A glutamate in a surface loop of 7,8-dihydroneopterin aldolase from Saprospiraceae sits between arginines of an antibody's heavy chain. It belongs to a site of loops and helices where acidic side chains mix with basic ones and isoleucines.

Target sequence: MAKIKLDGMSFYAHHGYYTHERTRGNNYMVDVTVETNIDGAALDDDLHQTINYEIIYRICSDIMEEPCKLIETVAFRIAHEIKKTFPKLKNIVVVLHKIKPELGGPVQSAQIIYKLK

Starting antibody Fv: VH: EVQLVESGGGLVQPGGSLRLSCAASGFDLDESGMVWVRQAPGKGLEWVAFIRTNSDKKYYADTMKGRFTISRDNSKNTLYLQMNSLRAEDTAVYYCTRRDPVSPIFDVWGQGTLVTVSS VL: DIQMTQSPSSLSASVGDRVTITCSASSSIVLTYWYQQKPGKSPKPWIYRVSFLASGVPSRFSGSGSGTDFTLTISSLQPEDFATYYCQHSHHGTMTFGQGTKVEIK

Predicted complex (target, then binder):
Amino acid sequence: MAKIKLDGMSFYAHHGYYTHERTRGNNYMVDVTVETNIDGAALDDDLHQTINYEIIYRICSDIMEEPCKLIETVAFRIAHEIKKTFPKLKNIVVVLHKIKPELGGPVQSAQIIYKLK
Amino acid sequence: EVQLVESGGGLVQPGGSLRLSCAASGFDLDESGMVWVRQAPGKGLEWVAFIRTNSDKKYYADTMKGRFTISRDNSKNTLYLQMNSLRAEDTAVYYCTRRDPVSPIFDVWGQGTLVTVSS
Amino acid sequence: DIQMTQSPSSLSASVGDRVTITCSASSSIVLTYWYQQKPGKSPKPWIYRVSFLASGVPSRFSGSGSGTDFTLTISSLQPEDFATYYCQHSHHGTMTFGQGTKVEIK
Repeated sequence: MAKIKLDGMSFYAHHGYYTHERTRGNNYMVDVTVETNIDGAALDDDLHQTINYEIIYRICSDIMEEPCKLIETVAFRIAHEIKKTFPKLKNIVVVLHKIKPELGGPVQSAQIIYKLK
Repeated sequence: EVQLVESGGGLVQPGGSLRLSCAASGFDLDESGMVWVRQAPGKGLEWVAFIRTNSDKKYYADTMKGRFTISRDNSKNTLYLQMNSLRAEDTAVYYCTRRDPVSPIFDVWGQGTLVTVSS
Repeated sequence: DIQMTQSPSSLSASVGDRVTITCSASSSIVLTYWYQQKPGKSPKPWIYRVSFLASGVPSRFSGSGSGTDFTLTISSLQPEDFATYYCQHSHHGTMTFGQGTKVEIK
């Protein structure tokens, strides 16, 4: 079993509970970690036996383009759509970062971490 | 049961206006992307307009831009297409359809409503 | 705007035949979606994300492709498969259909 990570996927998106947040938008970053068996692909140097990173990125991109009221909903949808698309993946972890959130002081990010076994 | 039902089609003269309605049941309209697609008699599918989930962001095919307006009324769970400056080439069956916000395929379609633009 | 061109525009085939429909984009794209439409009916979702079958779609259907060229294949054509098939692409809120491929009984 190996961990595979897509790290630092950047999006400008319009999530937020309040309407003005969904109008204005914000910068977000998404990290995805999954566990999978890579022994066959590594032994044979075979791309057909490994995960398609481009599809995972596109799942994230499609979901980030549709405004949600809660960022928890976004992380949940990403994890579950990845699992639906690749049912053999294990221990899917999605980290959604809201970059420089307006909290009354300087904060680099607020994060939601969603784990799906 | 999830359903979309279009209404408001009919005969209209060139240069006229018409408003189409699409009543949604079994889901909340604002929680999905909503799309208008048309099909001229004997022709293929043509995208008309799109309104995003939880948003007033709207997109139009180039040939409809400035003439057609997509909107929704969440209190009535109803999608609208306002069509102005109608032309003969706008004659088609108009479908409303739901774009899934997670797997962005058009998964629910109405039965369509016919718009005929003719003198 | 990305244009989607399907080939052939129509075909005639017999029950049991292997059928391949192509969809070519005017520039490189990542994902395509396919719809089936029977005469007088609304379209149905058929294949999403290039290769994943929609609910209820028989396993004789498959999708593949990358870059500009995508295919829908029916391994053994059945009577219920005679319909028009459309490919579709979305890019940042804009949407484009192919012109359709009509599959007819020979």

All structures and outcomes here come from computer predictions assessed at the interface, not from measurements. Numbering runs sequentially along each chain, and antibody residues are marked heavy or light.

The glutamate is target E66, and the arginines are heavy R52 and R99. Each mutant is built on, and compared with, the best design so far.

## Mutant 1

Q: What do heavy T53I in CDR-H2 and light F52L in CDR-L2 do?

A: They are predicted to weaken binding greatly and are dropped. Heavy I53 still rests against target E66 but loses threonine's side-chain and backbone hydrogen bonds to it. Light L52 keeps the contact with target T85. The heavy mutation looks more suspect, though neither is tested alone.

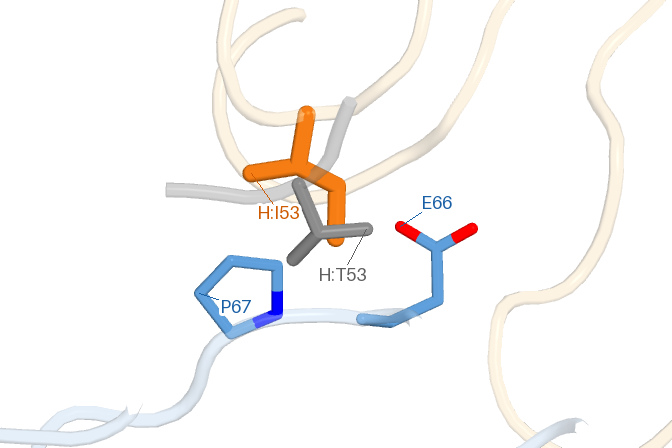
Heavy T53I near target E66 and P67, with the old side chain gray, the new one orange and target residues blue. Dashes in these pictures mark polar contacts in a single prediction; the text goes by what most predictions agree on, which may be fewer bonds.

## Mutant 2

Q: How do heavy R52N and N54W, both in CDR-H2, fare?

A: The mutant underperforms badly in silico and is discarded. Heavy R52 normally forms salt bridges with target E65 and E66, while heavy N54 hydrogen-bonds to target R22 and P67. The mutant has no reliable docking arrangement, so lost charge and added bulk are only plausible causes.

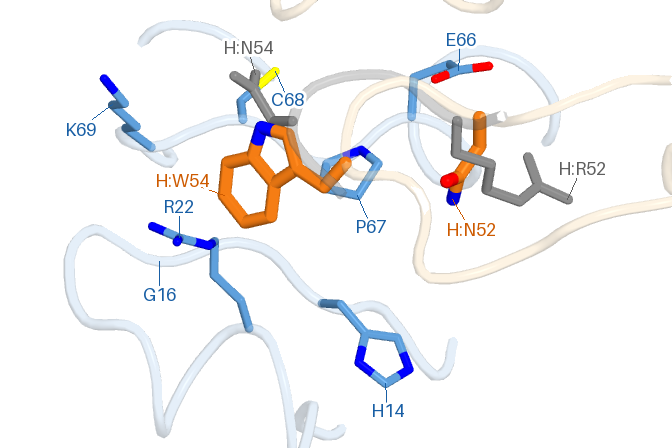
Heavy R52N and N54W near target R22, E66, P67 and K69.

## Mutant 3

Q: What follows from heavy S55I in CDR-H2 with heavy V102S in CDR-H3?

A: This is a better predicted binder, and both mutations are kept. Heavy S55 only grazes target P67, whereas isoleucine lies against H14, R22 and P67, plausibly burying more nonpolar surface. Heavy S102 retains valine's contacts with target I63 and E81 but loses R77. Their separate contributions are unknown.

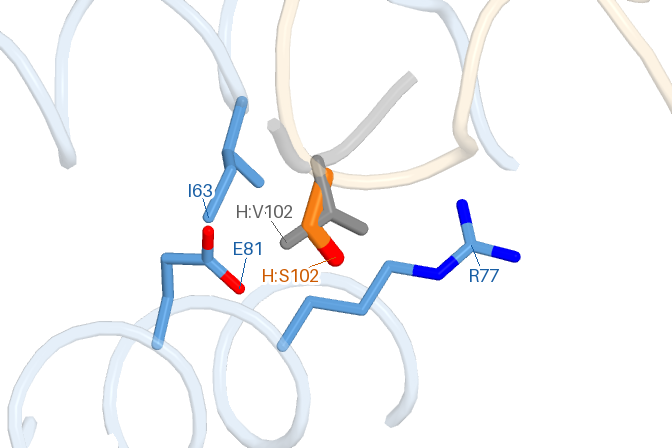
Heavy V102S near target I63, R77 and E81.

## Mutant 4

Q: What about heavy G33A in CDR-H1 with heavy S102W?

A: The pair is predicted to be severely damaging and is rejected. Beforehand, heavy G33 brushes target E66 and heavy S102 meets target I63 and E81. Either larger side chain might crowd the interface, but the modelled complex is too uncertain to tell.

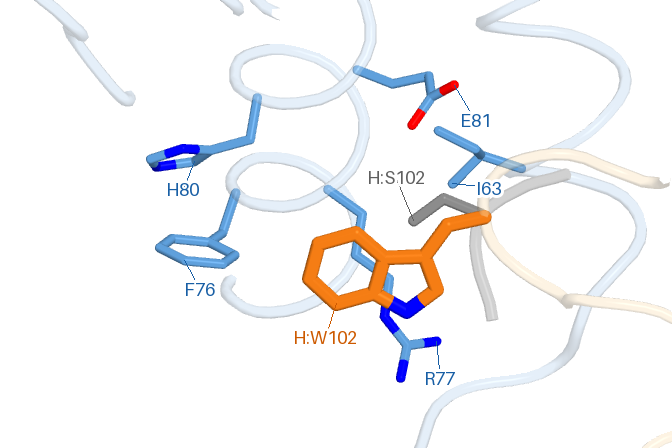
Heavy S102W near target I63, R77, H80 and E81.

## Mutant 5

Q: What happens with heavy R52L and, in CDR-L2, light R49S?

A: This is expected to be a much weaker binder, so both arginines stay. Heavy R52 pairs with target E65 and E66, and light R49 with target E81. Neutral replacements cannot form those salt bridges, a likely explanation, although the mutant cannot be placed dependably on the target.

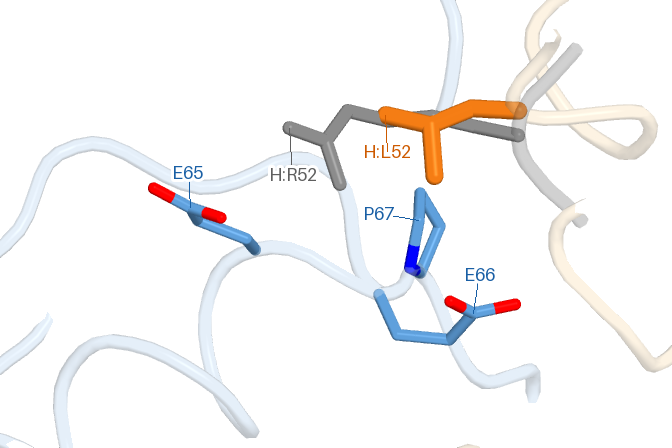
Heavy R52L near target E65, E66 and P67.

## Mutant 6

Q: How does the design respond to heavy N54L with light L31F in CDR-L1?

A: Together they are predicted to strengthen binding, and both carry forward. Heavy L54 gives up asparagine's hydrogen bonds here, but adds target C68 to its packing against R22, P67 and K69. Light F31 meets target I55 and R58, as leucine does, with a broader surface. Closer nonpolar packing may explain the gain. Meanwhile, heavy T53 loses its hold on target E66 and P67.

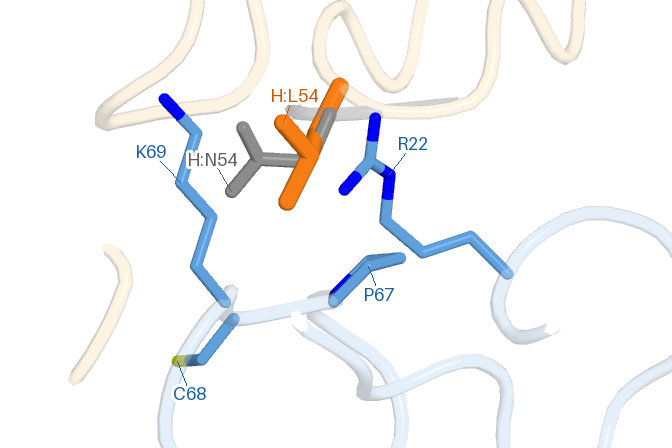
Heavy N54L near target R22, P67, C68 and K69.

## Mutant 7

Q: What does heavy T53A do alone?

A: It is predicted to be advantageous and is kept. Threonine has no consistent target contact at this stage, whereas alanine nestles against target E66 and hydrogen-bonds to it through its own backbone. The smaller side chain probably lets the loop settle closer. Nearby, heavy E31 replaces heavy D30 in a salt bridge with target K69.

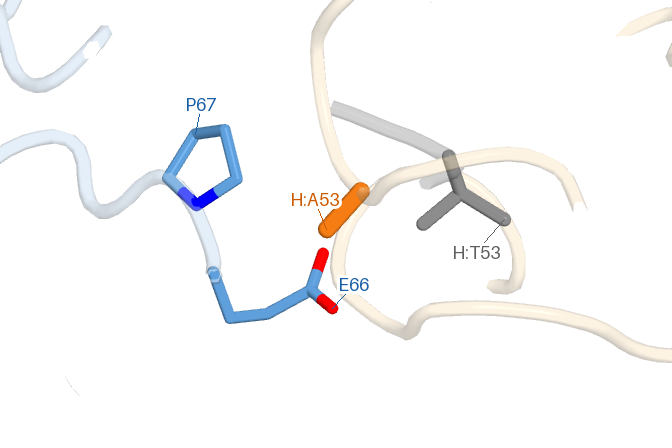
Heavy T53A near target E66 and P67.

## Mutant 8

Q: What is the effect of heavy R52H with heavy A53D?

A: The result is a far poorer predicted binder, and it is set aside. Histidine hardly reaches target E65 and E66, losing arginine's salt bridges. Aspartate keeps the backbone hydrogen bond but puts a negative charge beside target E66. Lost attraction and new repulsion probably combine.

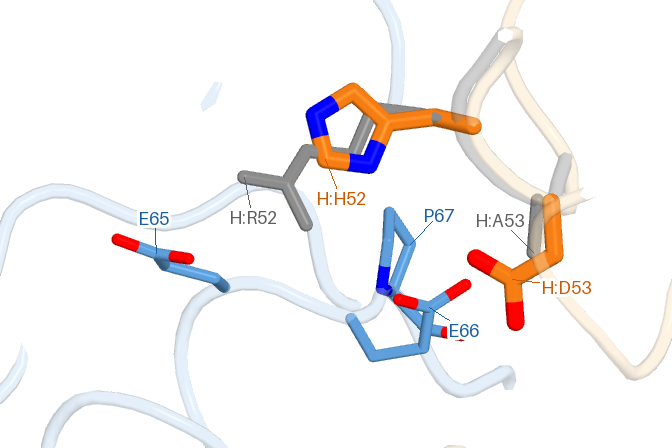
Heavy R52H and A53D near target E65, E66 and P67.

## Mutant 9

Q: How do heavy P101R in CDR-H3 and light M95F in CDR-L3 fare?

A: They are predicted to be tolerated, without a gain, and are not kept. Arginine, like proline, lies against target R77, though it brings like charges together. Elsewhere, heavy G33 gains a hydrogen bond to target E66 while heavy R99 loses its salt bridge there, changes that may offset each other. Neither residue at light 95 engages the target steadily.

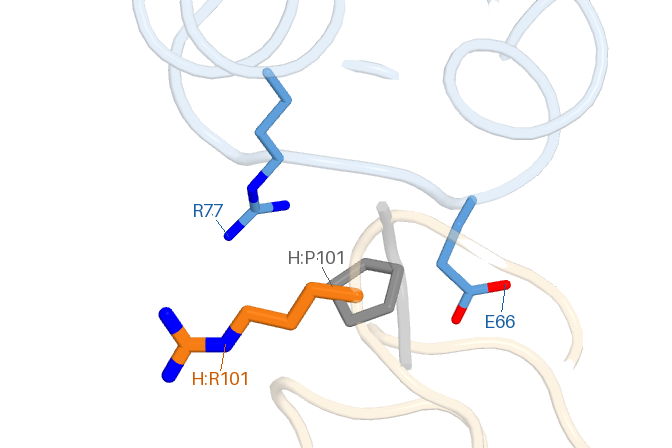
Heavy P101R near target E66 and R77.

## Mutant 10

Q: What if heavy P101R comes with light H91D in CDR-L3 instead?

A: Predicted binding is about unchanged, and the best design so far stands. Heavy R101 again sits against target R77, perhaps flexible enough to ease the repulsion. Light 91 makes no lasting target contact as histidine or aspartate.

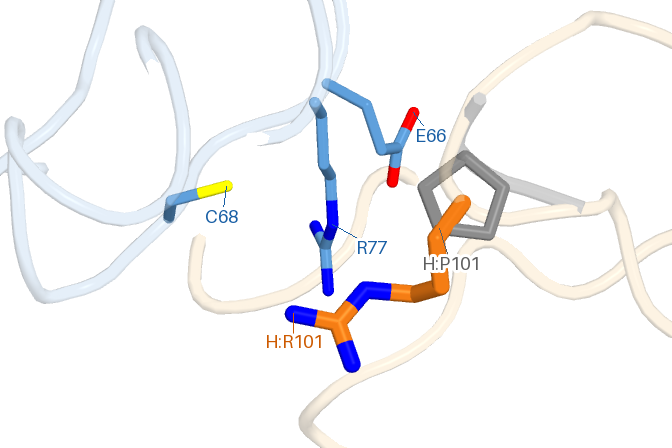
Heavy P101R near target E66, C68 and R77.

## Mutant 11

Q: What comes of heavy I55V with light R49W?

A: The pair is predicted to weaken binding sharply and is dropped. The shorter valine no longer reaches target H14. Tryptophan lies against target R58, I59 and D62 and hydrogen-bonds to E81, but forfeits arginine's salt bridges to D62 and E81. Added packing seems a poor substitute for charge, though valine may share the blame.

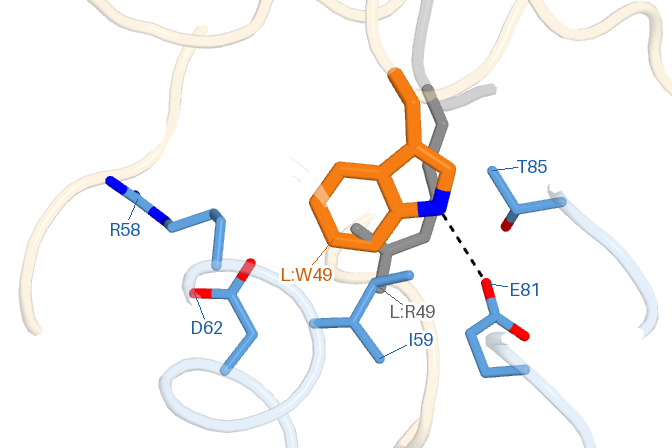
Light R49W near target R58, I59, D62 and E81.

## Mutant 12

Q: What do heavy P101Q and light H91E change?

A: The mutant performs about equally in silico and is not adopted. Glutamine keeps proline's contact with target R77 and adds a hydrogen bond, possibly offset by heavy S103 losing its bond to target E81. Light 91 goes from no stable contact to merely skimming target R58.

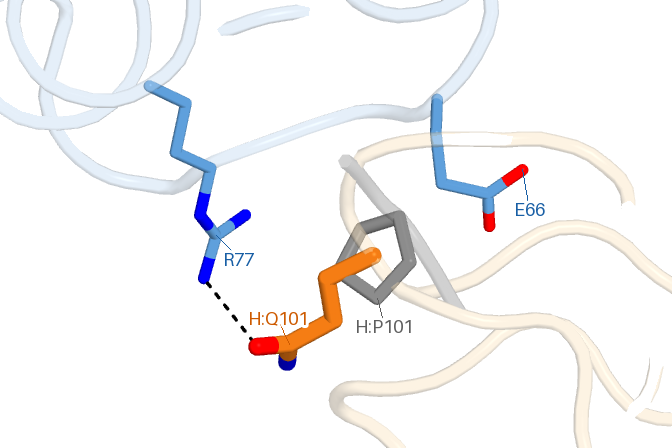
Heavy P101Q near target E66 and R77.

## Mutant 13

Q: How does heavy I55L compare on its own?

A: It is expected to be a similar binder, so isoleucine stays. Both side chains cover target H14, R22 and P67, suggesting that nonpolar size matters more here than branching.

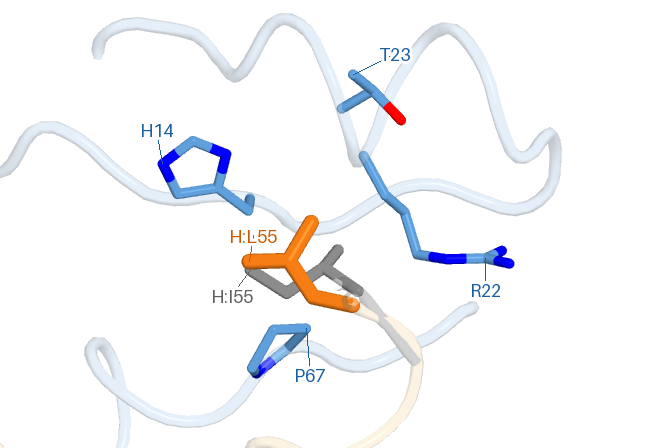
Heavy I55L near target H14, R22, T23 and P67.

## Mutant 14

Q: What results from heavy L54N with light F52I?

A: The pair is predicted to be tolerated, with little change, and is not carried forward. Asparagine trades leucine's contact with target C68 for a hydrogen bond to the P67 backbone. Light I52 keeps target T85 and adds K84. This hints that light L31F contributes to mutant 6's gain, though light F52I could be masking a loss.

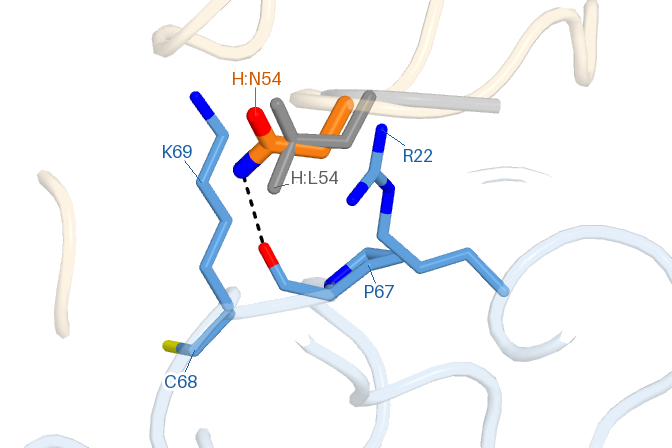
Heavy L54N near target R22, P67, C68 and K69.

## The resulting design

Mutant 7 is the best overall and a far better predicted binder than the start, with a confidently modelled interface. It carries heavy T53A, N54L, S55I and V102S, plus light L31F.

Its sequence: VH: EVQLVESGGGLVQPGGSLRLSCAASGFDLDESGMVWVRQAPGKGLEWVAFIRALIDKKYYADTMKGRFTISRDNSKNTLYLQMNSLRAEDTAVYYCTRRDPSSPIFDVWGQGTLVTVSS VL: DIQMTQSPSSLSASVGDRVTITCSASSSIVFTYWYQQKPGKSPKPWIYRVSFLASGVPSRFSGSGSGTDFTLTISSLQPEDFATYYCQHSHHGTMTFGQGTKVEIK

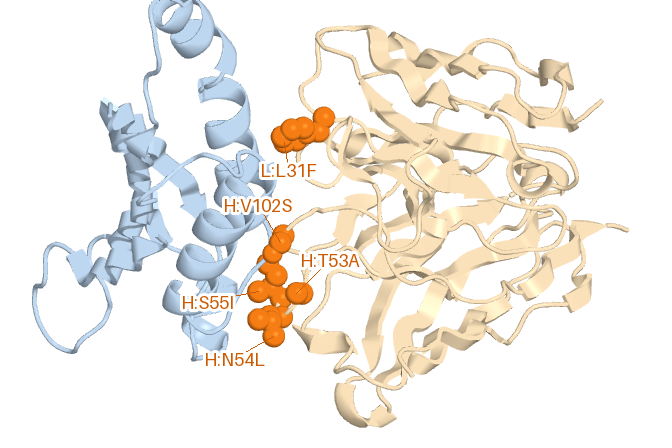
The whole final complex, with the target pale blue, the antibody pale orange and side chains that differ from the start as orange spheres.

## What this target wants

The predictions favor arginines facing the target's acids: heavy R52 at E65 and E66, heavy R99 at E66, and light R49 at D62 and E81. Every mutant replacing heavy R52 or light R49 is a far poorer predicted binder, although each carries a second mutation.

Around these charges, the models favor a small alanine at heavy 53, whose backbone can reach target E66, and isoleucine or leucine at heavy 55, against target H14, R22 and P67. Heavy 54 appears to accept leucine or asparagine, while light F31 supplies nonpolar packing against target I55, R58 and I59. Heavy 101 and light 91 and 95 tolerate the substitutions tried, without predicted benefit.

On the less certain evidence of paired mutations, the predictions argue against aspartate or isoleucine at heavy 53 and tryptophan at heavy 54, heavy 102 or light 49. Overall, they favor adding nonpolar contact while keeping the arginines in place.